Q: A tyrosine on one of the target's helices meets both charged and greasy side chains from a minibinder. The target is a DinB-like domain-containing protein from a Chloroflexota bacterium.

Target sequence: MNAVDVLMYGQREIESRIGRLRADDWVAIALGVWTTKDLVGHLGAFEARFADVLATFVGEPTVTDLLRVSPATFNDDQAAIRRDWPVDDVLSELRKAHERVMDFAARVAPDSWREVGTIPWYGPQYALDDLVAYTMYGHKREHAPQLQQVLERSGR

Starting binder: RLAFLDNIDREELRALVQWMRYRLAEGNEELVVDFFKRFLGEVLGEEKAKNVTEEDVKELFKEF

How do they fit together?

A: All structures and binding effects here are computed, not measured. That tyrosine, target Tyr137, touches binder Glu12 and Leu16 from helix 2, and Phe35 and Phe39 from helix 3. Nearby, binder Trp19 rests against target Ala133 and Tyr134. Each variant is compared with the incumbent, the best design so far.

Q: What does E12P+V32P do? Binder Glu12 hydrogen-bonds to target Tyr137 and forms salt bridges with Arg12 and Arg141; Val32 has no steady partner.

A: It is predicted to be harmful, and no reliable pose emerges. Proline cannot replace those bonds and probably disrupts both helices.

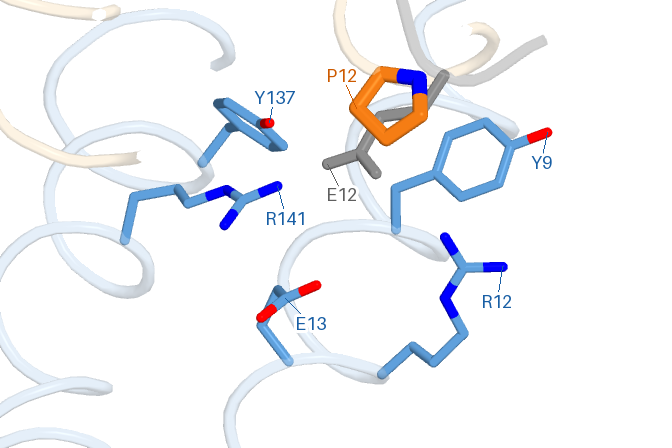
E12P overlaid on the earlier pose, with the old side chain gray, the new one orange, and target Tyr9, Arg12, Tyr137 and Arg141 blue. Each close-up shows one of several predicted models, with close polar atoms joined by dashes; the description keeps to bonds found in a majority of the models.

Q: And E11S+F35I+F39M+E42L? Binder Glu11 grazes target Tyr9, both phenylalanines press on Tyr137, and Glu42 lies against Arg141 and Glu142.

A: The set is predicted to be harmful, leaving the binder's placement uncertain. Losing both rings may weaken the packing around target Tyr137.

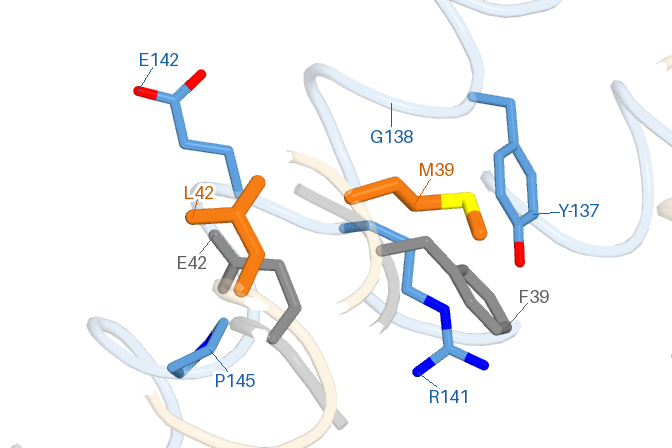
E42L and F39M overlaid on the earlier pose, near target Tyr137, Arg141 and Glu142.

Q: How about E12D+L16M+Q18K+E26Q? Besides Glu12, this changes binder Leu16, against target Val6 and Tyr137; Gln18, brushing Met1 and Asn2; and Glu26, paired with Arg114.

A: The prediction is harmful, with no dependable pose. Aspartate may be too short for Glu12's bonds, and Gln26 gives up a charge.

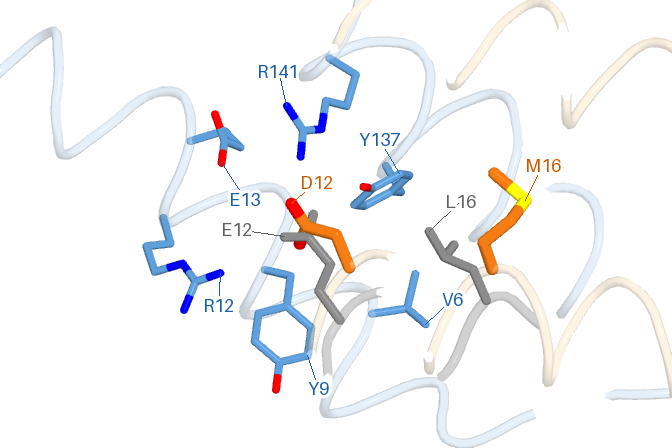
E12D and L16M overlaid on the earlier pose, near target Val6, Arg12, Tyr137 and Arg141.

Q: What of E12H+Q18L, replacing the binder's arginine-bridging glutamate and its peripheral glutamine?

A: This pair is predicted to be harmful, and the docking is unresolved. Histidine lacks the negative charge that likely suits the target's arginines.

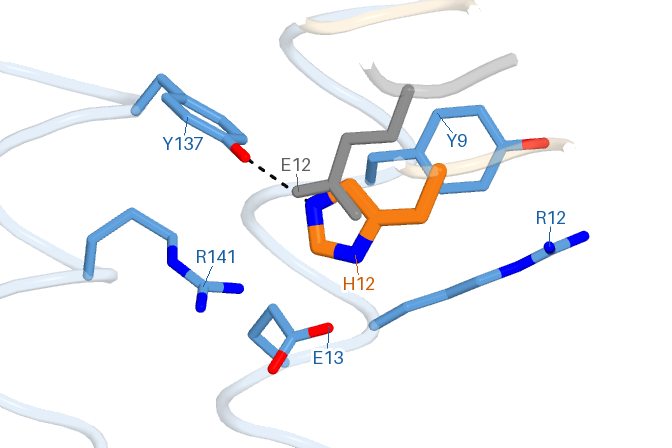
E12H near target Arg12, Tyr137 and Arg141.

Q: L16K+E42Y changes the binder leucine beside target Val6 and the glutamate beside Arg141. What follows?

A: A harmful effect is predicted, without a trustworthy pose. Lysine brings charge to a greasy patch, and tyrosine may be too bulky.

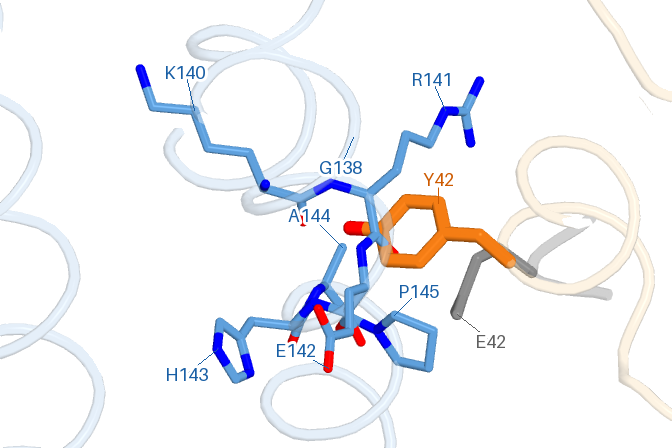
E42Y overlaid on the earlier pose, near target Arg141, Glu142 and Pro145.

Q: L16T+V43Q alters that same leucine, plus binder Val43, which just reaches target Arg141. How does it fare?

A: It is predicted to be harmful, with no convincing placement. Short, polar threonine may cover target Val6 and Tyr137 poorly.

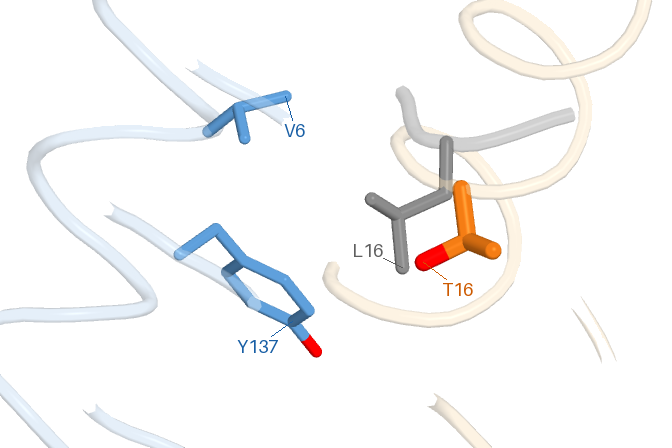
L16T overlaid on the earlier pose, near target Val6 and Tyr137.

Q: And Q18H+R23H? Binder Gln18 skims the target's N-terminus, while Arg23 forms salt bridges with target Asp129 and Asp130.

A: Together they are predicted to be harmful, and the pose is uncertain. Histidine, shorter and mostly neutral, probably cannot sustain those bridges.

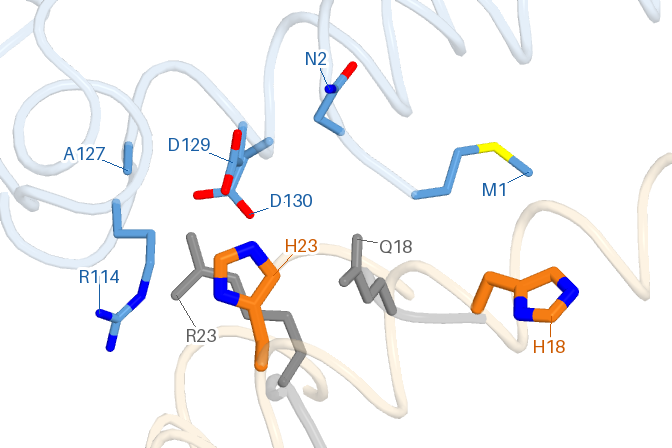
R23H and Q18H near target Met1, Asn2, Asp129 and Asp130.

Q: What about A3E+E42A? Binder Ala3, in helix 1, has no steady partner; Glu42 touches target Arg141 and Glu142.

A: This is predicted to be very helpful and becomes the incumbent. Binder Ala42 keeps both contacts, Glu3 makes no lasting ones, and Leu16 slips off target Val6. A small, neutral residue may suit position 42 by avoiding both crowding and repulsion from target Glu142, though neither mutation appears alone.

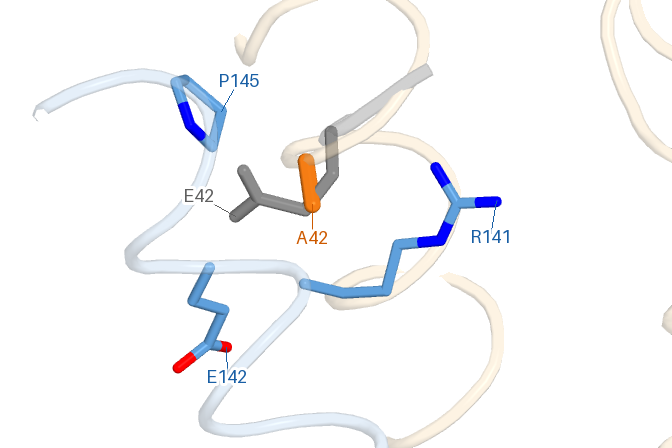
E42A near target Arg141, Glu142 and Pro145.

Q: N28M+F35W changes binder Asn28, a loop residue without steady contacts, and Phe35, against target Ala133, Tyr134 and Tyr137. The result?

A: The pair is predicted to be strongly helpful, and both are carried forward. Binder Met28 reaches target Gln125 and Tyr126. Trp35 keeps the old contacts and adds a hydrogen bond to target Ala133's backbone, which phenylalanine's ring cannot donate. Binder Leu16 regains target Val6, and Tyr22 hydrogen-bonds to Asp129. Either mutation could drive the gain.

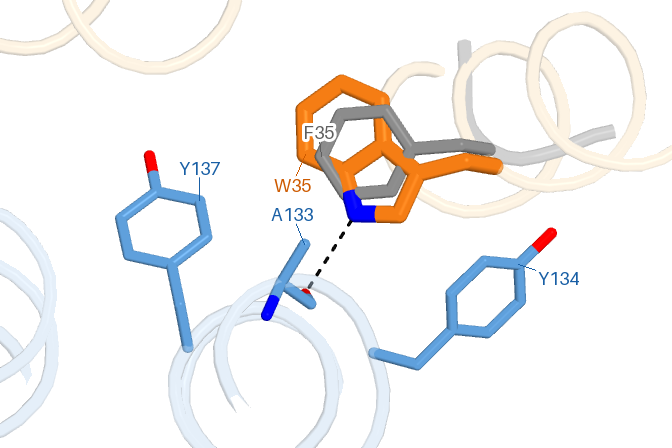
F35W near target Ala133, Tyr134 and Tyr137.

Q: How does D9E+E11Y+L31F+D34G compare? Binder Asp9, in a loop, pairs with target Arg12, Glu11 grazes Tyr9, Leu31 touches Tyr126 and Tyr134, and Asp34 hydrogen-bonds to Tyr134.

A: It is predicted to be very harmful. Binder Glu9 loses the salt bridge, Gly34 loses the hydrogen bond, and Tyr11 adds nothing. Phe31 reaches target Asp130, while binder Trp19 stops packing there and Tyr22 leaves Asp129, perhaps through crowding.

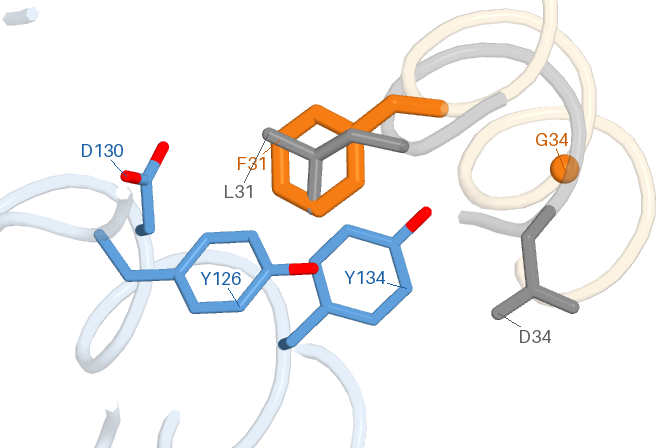
L31F and D34G near target Tyr126, Asp130 and Tyr134.

Q: And D9S+V43I, replacing binder Asp9's bridge to target Arg12 and Val43's slight touch on Arg141?

A: The predicted effect is strongly harmful. Binder Ile43 nestles against target Gly138 and Arg141, but both Ser9 and Glu12 now lack bridges to target Arg12. Those losses plausibly outweigh the added packing.

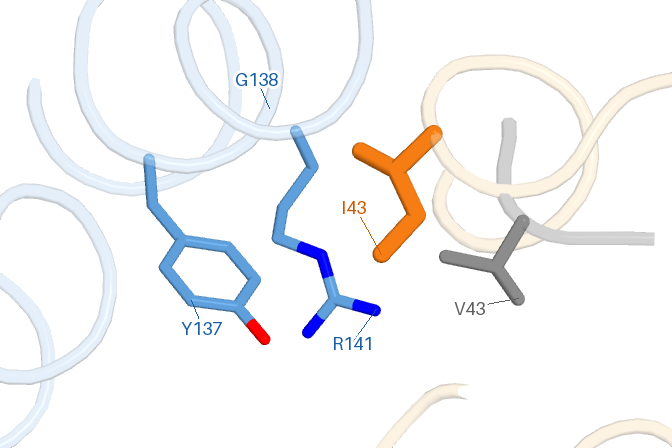
V43I near target Tyr137, Gly138 and Arg141, with the old binder overlaid on the new pose.

Q: What does R1M+I8V+D34N+E54L do? Binder Arg1 and Glu54 have no steady partners, Ile8 brushes target Arg141, and Asp34 bonds to Tyr134.

A: It is predicted to be helpful, and the incumbent takes all four. Binder Asn34 keeps the hydrogen bond, and the other mutated residues gain nothing. Elsewhere, binder Arg38 pairs with target Glu142 and Phe39 meets Arg141. Neutralizing position 34 may free Arg38, but the contacts don't establish the cause.

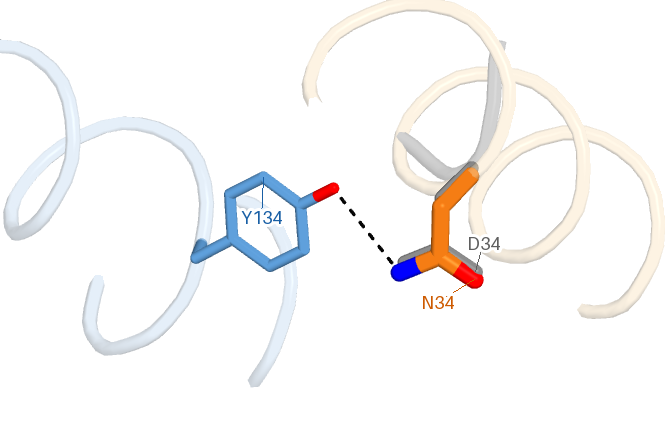
D34N beside target Tyr134.

Q: What of D9Y+R23K+L31M+A42D? Binder Asp9 pairs with target Arg12, Arg23 holds Asp130 and Gln125's backbone, Leu31 touches Tyr126 and Tyr134, and Ala42 meets Arg141 and Glu142.

A: This combination is predicted to be harmful. Binder Tyr9 drops its salt bridge, while Lys23 and Met31 each lose a backbone-involving hydrogen bond. Asp42 gains bridges to target Arg17 and Arg141 but approaches the like-charged Glu13. The new bridges apparently don't compensate.

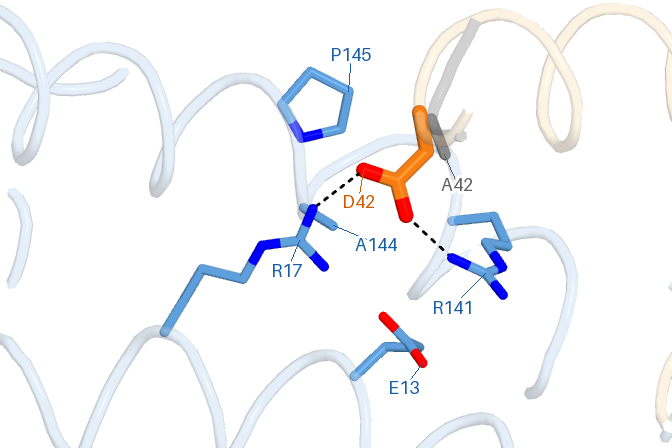
A42D near target Glu13, Arg17 and Arg141, with the old binder overlaid on the new pose.

Q: And A15L+Q18A+R38Y+A42L? Binder Ala15 and Gln18 skim the target's N-terminal end, Arg38 touches target Tyr134 and pairs with Glu142, and Ala42 meets Arg141 and Glu142.

A: These are predicted to be very harmful. Binder Leu15 gains packing around target Val6, Ala18 loses touch, Leu42 keeps its neighbors, and Tyr38 trades the salt bridge for hydrogen bonds. Added bulk may shift the binder: its Met28 leaves target Tyr126, Leu31 stops packing on Tyr134, and Asn34 loses its bond there.

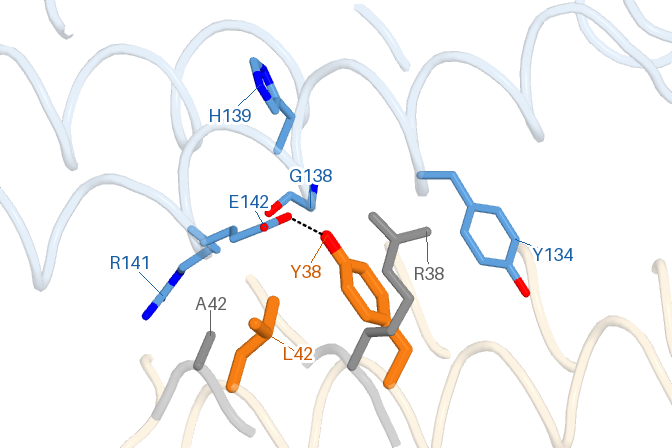
R38Y and A42L near target Tyr134, Gly138, Arg141 and Glu142.

Q: How about E11K+E55D? Binder Glu11 grazes target Tyr9, and Glu55, in helix 5, has no steady partner.

A: The pair is predicted to be harmless, about level with the incumbent, which stays. Contacts at both positions are unchanged, so they are probably too peripheral to matter much.

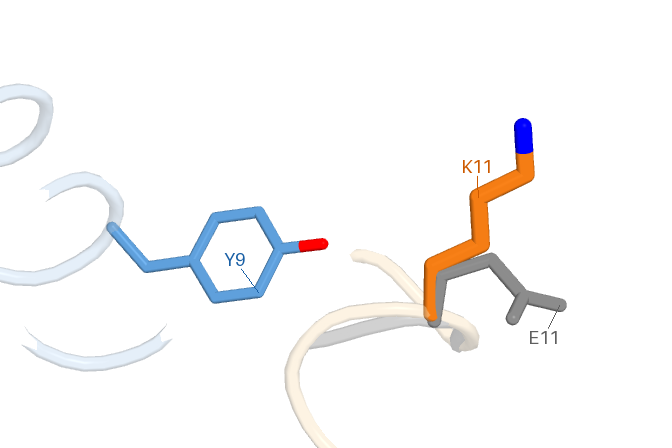
E11K beside target Tyr9.

Q: And L16F+R38E? Binder Leu16 lies against target Val6 and Tyr137, and Arg38 pairs with Glu142.

A: It is predicted to be severely harmful, with no reliable pose. Phenylalanine may overfill the leucine's space, and Glu38 would likely repel target Glu142.

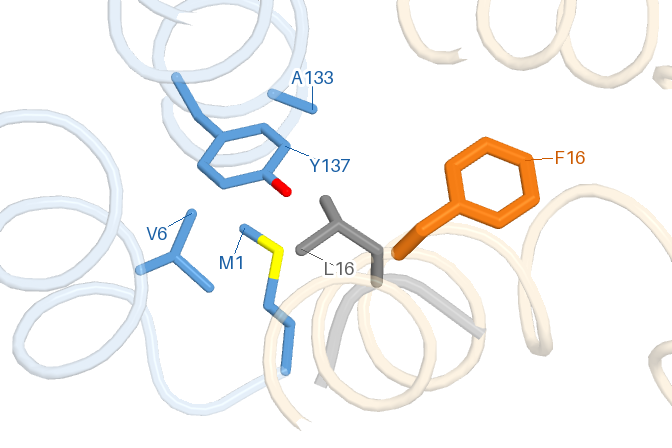
L16F overlaid on the earlier pose, near target Val6, Ala133 and Tyr137.

Q: Which design comes out best?

A: The one combining A3E+E42A, N28M+F35W and R1M+I8V+D34N+E54L. It is predicted to bind far better than the start, with a confidently modelled interface.

Its sequence: MLEFLDNVDREELRALVQWMRYRLAEGMEELVVNWFKRFLGAVLGEEKAKNVTLEDVKELFKEF

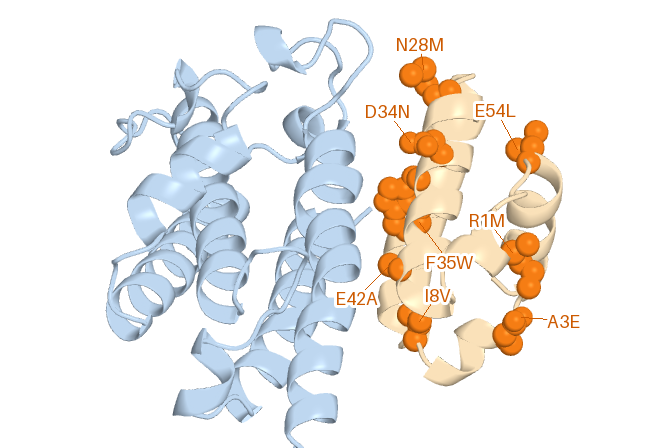
The final complex, with the target pale blue, the binder pale orange, and side chains that differ from the start as orange spheres.

Q: What does this target want from a binder?

A: The predictions favor a hydrophobic center over target Ala133, Tyr134 and Tyr137: leucines at binder positions 16 and 31, tryptophans at 19 and 35, and phenylalanine at 39, with Met28 reaching target Tyr126. Around it they favor matched charges: binder Asp9 and Glu12 for target Arg12, Glu12 also for Arg141, Arg23 for Asp130, and Arg38 for Glu142. Binder Tyr22 and Asn34 supply hydrogen bonds, and position 42 does best small and neutral.

They disfavor helix prolines, replacing binder Asp9, Glu12 or Leu16, and trading salt bridges for bulk. Because every variant combines mutations, these single-position preferences remain inferences.